# Nanobody mutations against a PqqD family peptide chaperone

A binder at this site has to satisfy two kinds of surface: a β-strand edge offering backbone hydrogen bonds, and neighboring helices where leucines lie among acidic and basic side chains. The target is the HPr-rel-A system PqqD family peptide chaperone from a Planctomycetota bacterium, possibly a single domain of it, and the binder is a nanobody.

Target sequence: MQSLKKRSDLLVEEIEDEVVIYDPRTHRVHHLNPMASIIWELFDVSVSPQEIVKEIVEALKTDSSTVEKDVQETLKHLQERGLLE

Starting nanobody: QVQLVESGGGLVQAGGSLRLSCAASGRTSGINAMGWFRQAQGKEREFVATINLSSGSTYYTNSVKGRFTISRDDATNTVYLQMNSLKPEDTAIYYCAALVPISRDSPFFWDYEPYWGQGTQVTVSS

Computed backbone of the complex, before any changes:
Amino acid sequence: MQSLKKRSDLLVEEIEDEVVIYDPRTHRVHHLNPMASIIWELFDVSVSPQEIVKEIVEALKTDSSTVEKDVQETLKHLQERGLLE
Amino acid sequence: QVQLVESGGGLVQAGGSLRLSCAASGRTSGINAMGWFRQAQGKEREFVATINLSSGSTYYTNSVKGRFTISRDDATNTVYLQMNSLKPEDTAIYYCAALVPISRDSPFFWDYEPYWGQGTQVTVSS
Repeated sequence: MQSLKKRSDLLVEEIEDEVVIYDPRTHRVHHLNPMASIIWELFDVSVSPQEIVKEIVEALKTDSSTVEKDVQETLKHLQERGLLE
Repeated sequence: QVQLVESGGGLVQAGGSLRLSCAASGRTSGINAMGWFRQAQGKEREFVATINLSSGSTYYTNSVKGRFTISRDDATNTVYLQMNSLKPEDTAIYYCAALVPISRDSPFFWDYEPYWGQGTQVTVSS
């Protein structure tokens, strides 16, 4: 139900176009590539995965099925690392 | 497995310069990047600068660009932070970090385990 919210205890920095996250629970650093960083930033507006896909497709004018795959893969990896609550 | 020893901190007047050093020892062959973070009193630790040890690429937080330079000595596993035009807001404990890759099973994410030094105090007086 609330599984698509960023954890509030993460230390997040933006270096150039890429997000770097320090997780104080696991003591790990996650470095996101440019596409994953865009997806991560769109969670700030409490959007659904479908809305994230729509925003990226409109902004980049690219194939929606490719963007959908990238969004789903990124969400899978965020959840596996425990970065969403 | 990786030990980091910082040095070079101290008290300096605004406009002055300091050079921080970080020597890595132990199992250093796995280190992908080294860098500097800082933590001012009452604030969270923030990124300052990093250098990729294979490519030599450097990255800086915006507030230090043009004033700080990160570099390395290939022979000694030592990374330096040259800090010029120091300001009172640069006052912090400066921590060296070494990033060791854990896995790279995704084109979207790199996961690292950070190793930290004990920190060195930098105090910039007005």

All structures are models, and every binding outcome is a prediction from a modeled interface, not a measurement. Numbering is sequential along each chain, without an antibody scheme. Each trial mutates the template, the best nanobody so far, and is compared with it.

## Trial 1: D105I/F108Q

In the binder's CDR3, Asp105 grazes target Arg81, while Phe108 lies against target Asn33, Met35, Ala36, Asp70 and Glu73. The pair is predicted to diminish binding. No reliable pose emerges, so neither mutation can be singled out.

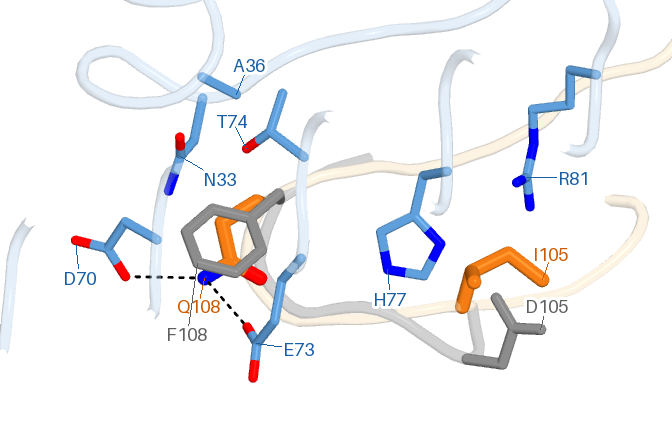
D105I/F108Q near target Asn33, Glu73 and Arg81, with old side chains gray, new ones orange and target residues blue. Dashes in these pictures mark polar contacts in a single prediction; a bond that most other predictions lack is treated as absent in the text.

## Trial 2: S106A/F109Y

Binder Ser106 hydrogen-bonds to target His77, and Phe109 nestles among target Leu32, Ala36, Thr74, His77, Leu78 and Arg81. Predicted affinity decreases sharply. The pose is uncertain, but alanine cannot keep the side-chain bond, and tyrosine may force a hydroxyl into a largely nonpolar pocket.

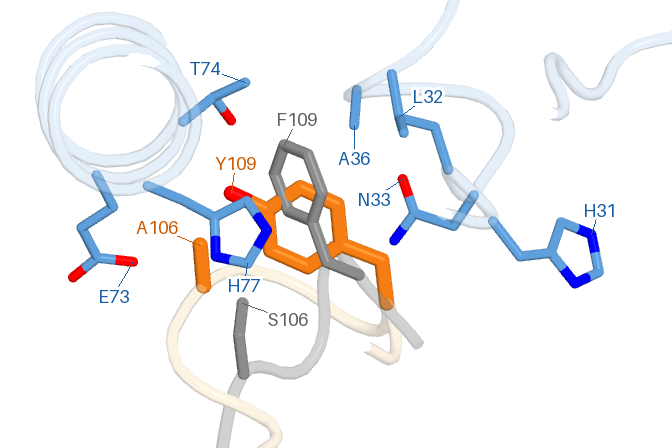
S106A/F109Y near target Leu32, Thr74 and His77.

## Trial 3: F108D

Aspartate replaces the binder ring that rests against target Asp70 and Glu73. The result is a predicted loss. No dependable pose is available, though repulsion from those acids is a plausible cause.

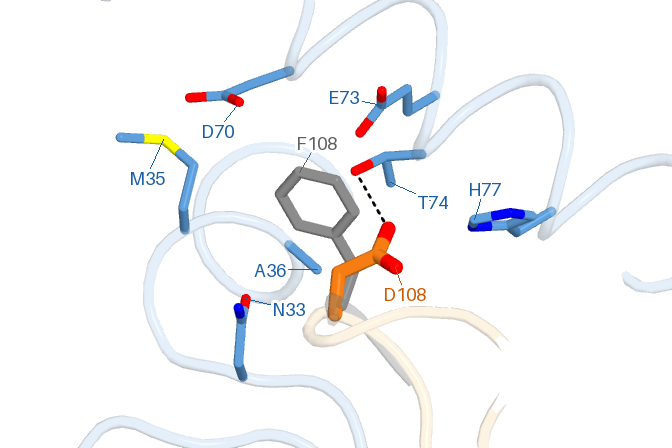
F108D near target Asn33, Asp70 and Glu73.

## Trial 4: F109M/W110N

Binder Phe109 occupies the pocket by target Leu32 and Leu78. Trp110 leans on target His31 and Asn33 and pairs backbones with His31. This variant outperforms in silico and becomes the template.

Met109 keeps target Leu32, His77, Leu78 and Arg81 but releases Ala36 and Thr74, while Asn110 retains only the backbone bond. Binder Asp111 and Tyr112 gain packing against target His30 and Val29, respectively. Slimmer side chains may let the loop settle along the strand, though the credit cannot be divided.

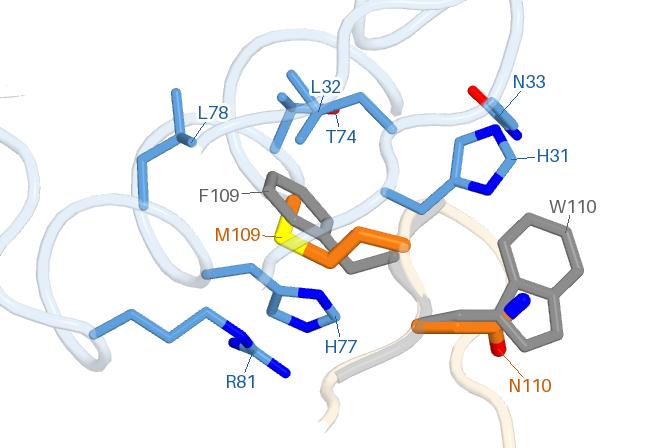
F109M/W110N near target His31, Leu32, His77 and Leu78.

## Trial 5: P114K

Binder Pro114, late in CDR3, touches target His27. With lysine, predicted affinity is essentially unchanged, and the template stays. Lys114 has the backbone NH that proline lacks, bonds to the His27 backbone and reaches target Tyr22 and Val29. Binder Phe37 loses Tyr22, perhaps offsetting this.

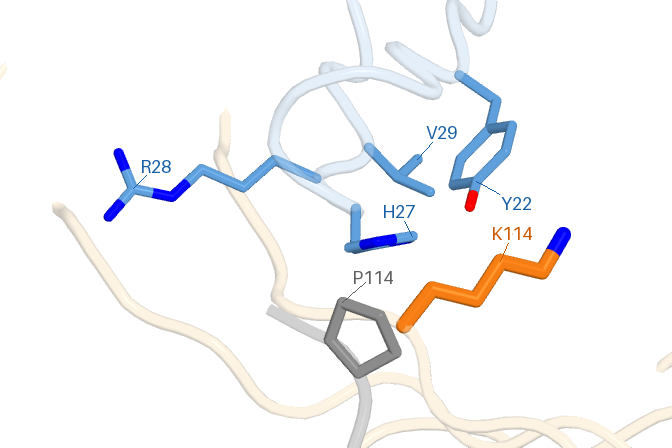
P114K near target Tyr22, His27 and Val29.

## Trial 6: I102M/F108W/Y112A

Binder Ile102 touches target Arg28, Phe108 now lies against target Asp70, Glu73 and His77, and Tyr112 covers target Val29. Together the mutations are predicted to diminish binding. Met102 and Trp108 keep the same partners, whereas Ala112 holds only its backbone bond to Val29. The lost packing may contribute.

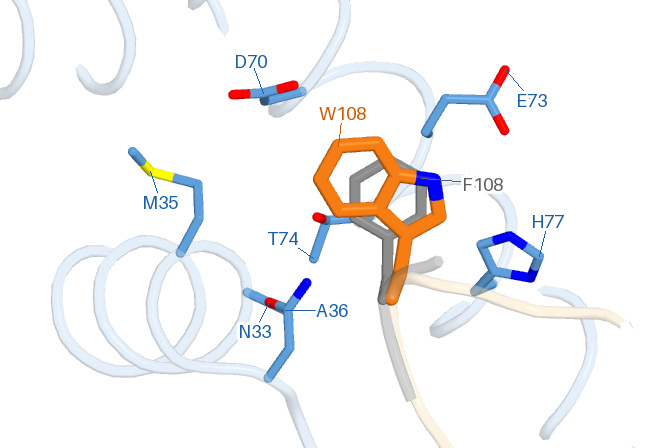
F108W near target Asp70, Glu73 and His77.

## Trial 7: F108N/D111V

Binder Phe108 rests on the target helix, and Asp111 hydrogen-bonds to target His30 and forms a salt bridge with Arg81. The variant underperforms in silico. Asn108 trades helix packing for a hydrogen bond to target Thr74. Val111 touches target Arg28, His30 and Arg81 but cannot bond to them, so either change could be costly.

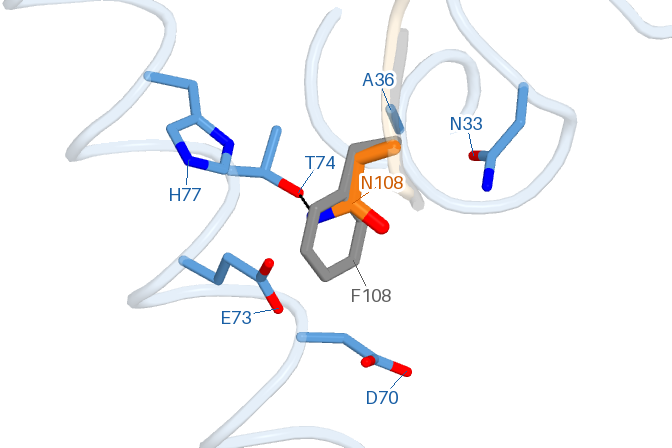
F108N near target Asn33, Glu73 and Thr74.

## Trial 8: Y59R/I102F/Y112G

Binder Tyr59, in CDR2, contacts target Ile15, while Ile102 and Tyr112 contact target Arg28 and Val29. A large predicted loss follows. The pose shifts: Arg59 bonds to the backbone of target Val12, Phe102 only brushes target His31, and Gly112 keeps just its backbone bond. Losing the original side-chain packing probably outweighs the new contacts.

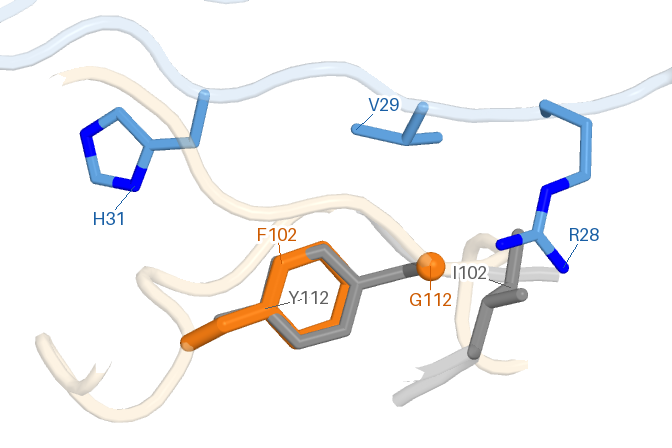
I102F/Y112G near target Arg28, Val29 and His31.

## Trial 9: S106H/M109F/D111V

Binder Ser106 touches target His77, Met109 sits in the leucine-lined pocket, and Asp111 engages target His30 and Arg81. Predicted affinity decreases steeply. Without a trustworthy pose the cause stays open, although valine cannot form the salt bridge.

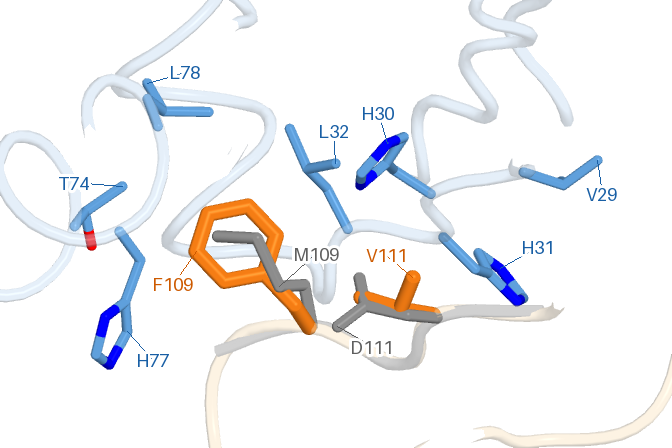
M109F/D111V near target His30, Leu32 and Leu78.

## Trial 10: Y112M/P114D

Binder Tyr112 pairs with and covers target Val29, and Pro114 touches target His27. These mutations are predicted to diminish binding greatly. The complex cannot be modeled with confidence, so contacts offer no explanation.

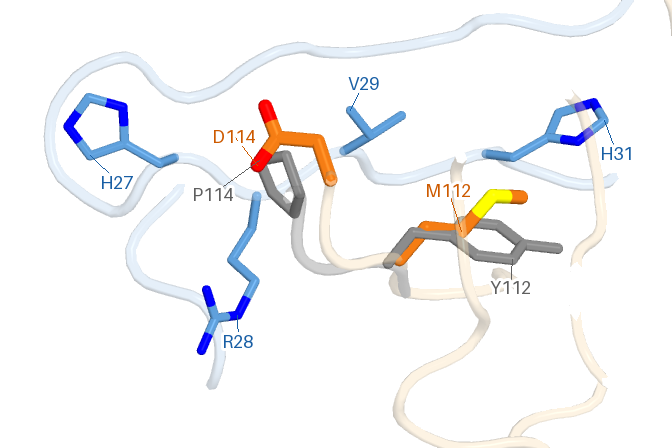
Y112M/P114D near target His27 and Val29.

## Trial 11: Y59K

Lysine replaces the binder tyrosine lying against target Ile15. Predicted binding holds about level, and the template is retained. Lys59 keeps Ile15, adds target Glu16 and forms a salt bridge with target Glu18. Binder Glu113 meanwhile loses its bridge to target Arg28, so the changes may cancel.

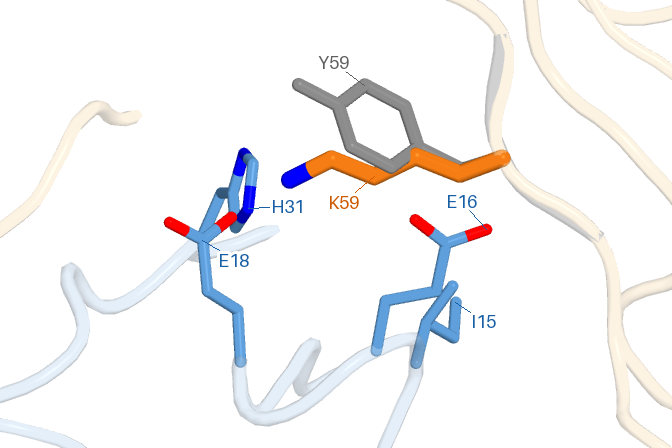
Y59K near target Ile15, Glu16 and Glu18, with the old binder laid onto the new pose.

## Trial 12: S106F/F108Y/P114E

Binder Ser106 touches target His77, Phe108 lies along the same helix, and Pro114 meets target His27. The combination gives a predicted loss. Tyr108 adds a hydrogen bond to target Asp70 and Glu114 bonds to the His27 backbone, but Phe106 leaves His77 and merely skims target Arg81. Bulk at 106 is one possible culprit.

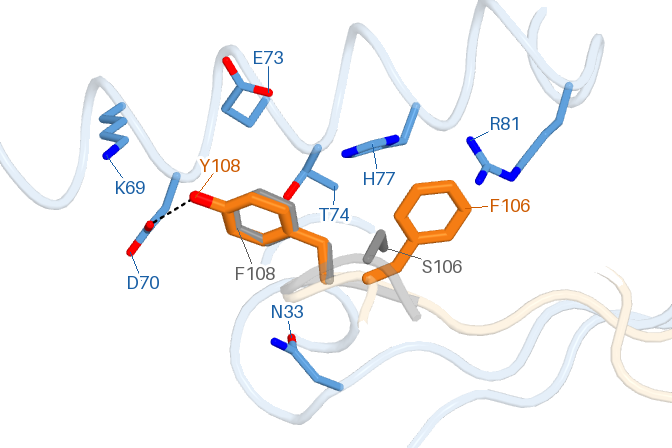
S106F/F108Y near target Asp70, His77 and Arg81.

## Trial 13: D111L

Binder Asp111, partner of target His30 and Arg81, becomes a similarly sized hydrophobe. Predicted affinity decreases. Leu111 rests against target Arg28 and His30 with neither hydrogen bond nor salt bridge, suggesting that packing cannot substitute for polar pairing in this basic patch.

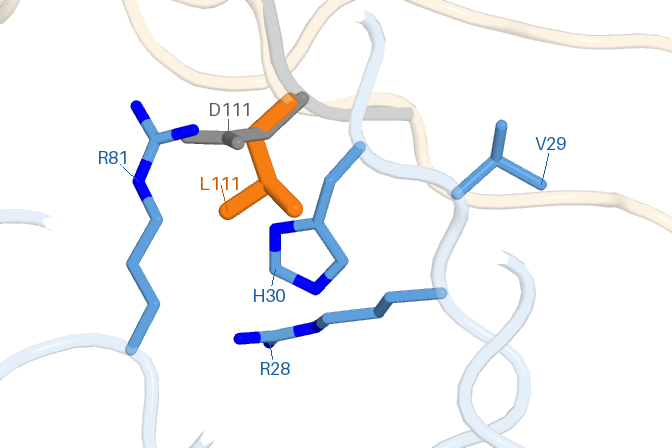
D111L near target Arg28, His30 and Arg81.

## Trial 14: S103P/F108H/P114M

Binder Ser103 has no steady target contact, Phe108 lies against target Asp70, Glu73 and His77, and Pro114 touches target His27. The set is predicted to boost binding greatly and becomes the template.

His108 preserves the ring packing and adds a hydrogen bond to Glu73. Met114 bonds to the His27 backbone and covers target Tyr22 and Val29. Pro103 makes no lasting contact but may stiffen the loop. Elsewhere, binder Trp116 bonds to target Tyr22, and Tyr59 to the backbone of target Glu14. No mutation is isolated, and Lys114 made similar contacts without a predicted gain.

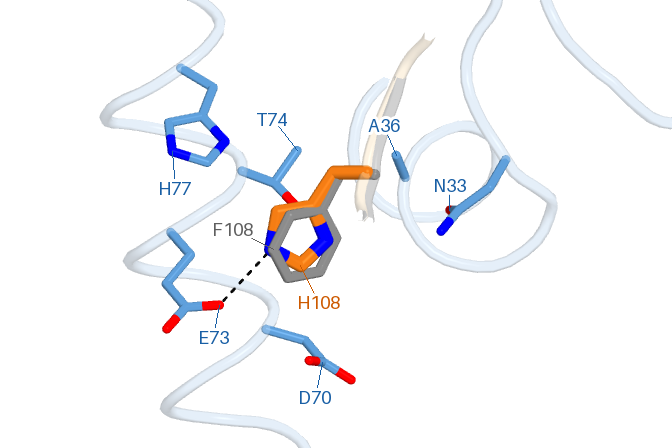
F108H near target Asp70, Glu73 and His77.

## Trial 15: D111N

Binder Asp111, still paired with target His30 and Arg81, keeps its shape but loses its charge. The mutant underperforms in silico. Asn111 preserves the His30 hydrogen bond but loses Arg81, which points to the charge itself as important.

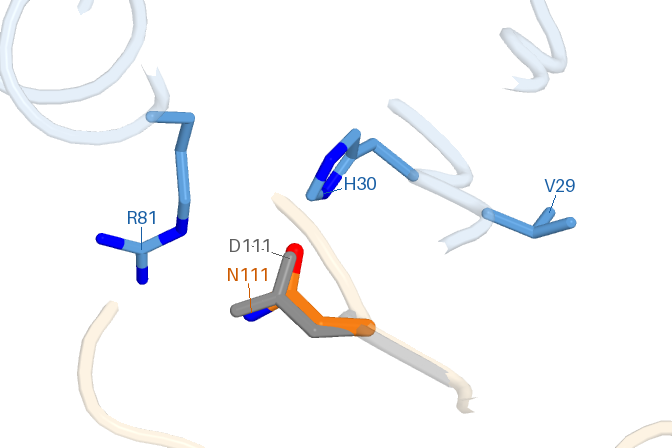
D111N near target His30 and Arg81.

## Trial 16: L99F/S106F

In CDR3, binder Leu99 touches target Val29 and Ser106 hydrogen-bonds to target His77. The outcome is a predicted loss. Phe99 keeps Val29, and Phe106 spreads over target Glu73, Thr74 and His77 without that bond. Binder Pro107 and His108 lose their bonds to target Asn33 and Glu73, respectively, so the new ring may crowd its neighbors.

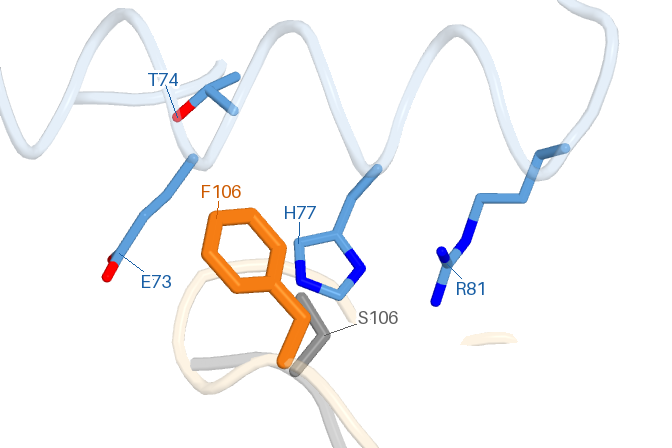
S106F near target Glu73, Thr74 and His77.

## Trial 17: R104T

Binder Arg104 sits close to the like charges of target Arg28 and Arg81. Threonine brings a predicted gain, and this variant becomes the template. Thr104 hydrogen-bonds to Arg81, apparently replacing repulsion with attraction, even though binder Asp105 now lies near acidic target Glu80.

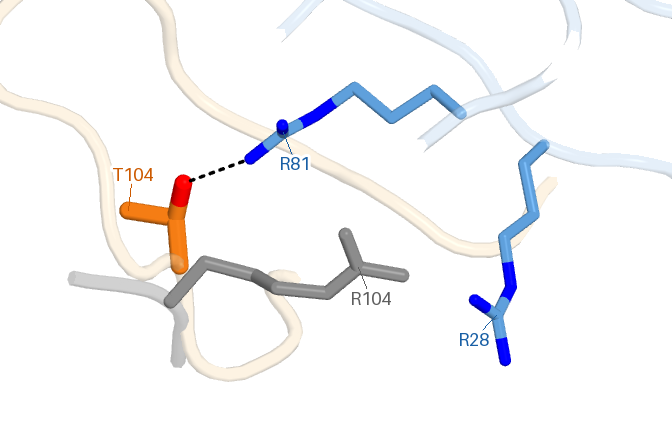
R104T near target Arg28 and Arg81.

## Trial 18: T50E/Y59M

In CDR2, binder Thr50 lightly touches target Ile15, while Tyr59 rests on Ile15 and bonds to the Glu14 backbone. Predicted affinity decreases. Neither new residue holds a steady contact, and binder Phe47 loses target Glu13. An added acid may also suit this glutamate-rich stretch poorly.

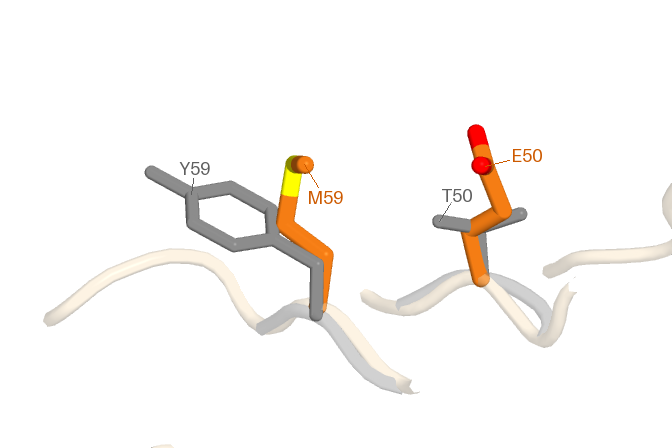
T50E/Y59M with the old binder laid onto the new pose and no target residue close enough to draw.

## Trial 19: Y59N/D111Y

Binder Tyr59 holds target Glu14 and Ile15, and Asp111 holds target His30 and Arg81. The variant underperforms badly in silico. Asn59 makes no lasting contact. Tyr111 bonds to target Arg28 and lies against His30 and Arg81, but both Asp111's salt bridge and binder Asp105's bridge to Arg81 disappear. Weakening separate patches together may explain the size of the loss.

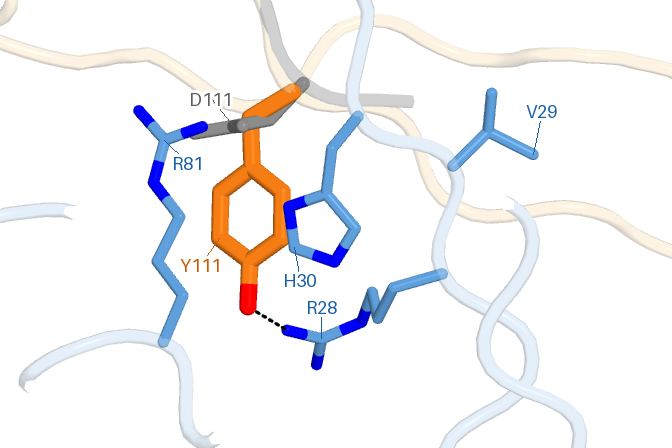
D111Y near target Arg28, His30 and Arg81.

## The resulting design

The best design comes from trial 17 and carries S103P/R104T/F108H/F109M/W110N/P114M. It far outperforms the starting nanobody in silico, with a confidently modeled interface.

Final sequence: QVQLVESGGGLVQAGGSLRLSCAASGRTSGINAMGWFRQAQGKEREFVATINLSSGSTYYTNSVKGRFTISRDDATNTVYLQMNSLKPEDTAIYYCAALVPIPTDSPHMNDYEMYWGQGTQVTVSS

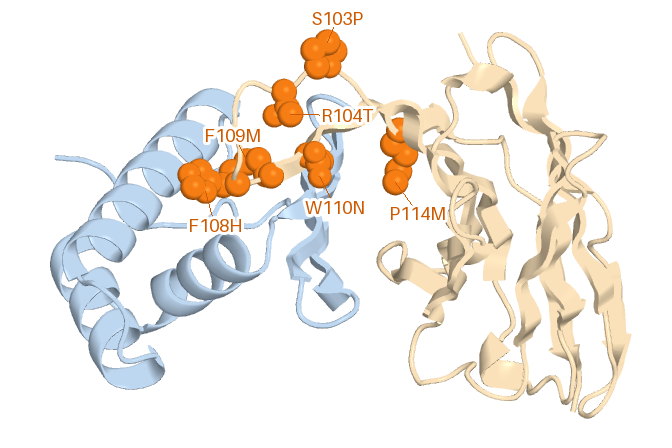
The final complex, with the target pale blue, the binder pale orange and side chains that differ from the start as orange spheres.

## What this target wants

The predictions favor a CDR3 that runs along the target strand, with backbone bonds from binder positions 108, 110, 112 and 114 to target Asn33, His31, Val29 and His27. Position 110 can do this without a large side chain, while 114 needs a residue other than proline to donate its bond.

The clearest side-chain preferences surround target Arg81: aspartate at binder 111 and a small, neutral hydrogen-bonding residue such as threonine at 104. Evidence from combined mutations supports serine at 106 for target His77, a polar ring such as histidine at 108 for target Glu73, and methionine at 109 for the Leu32/Leu78 pocket. It also supports tyrosine at 112 and methionine at 114 over target Val29. Binder position 59 suits a side chain that stays on target Ile15, as tyrosine and lysine do.

The models argue against removing the charge at 111, placing arginine at 104 or aspartate at 108, adding bulk at 106, and trimming the side chain at 112.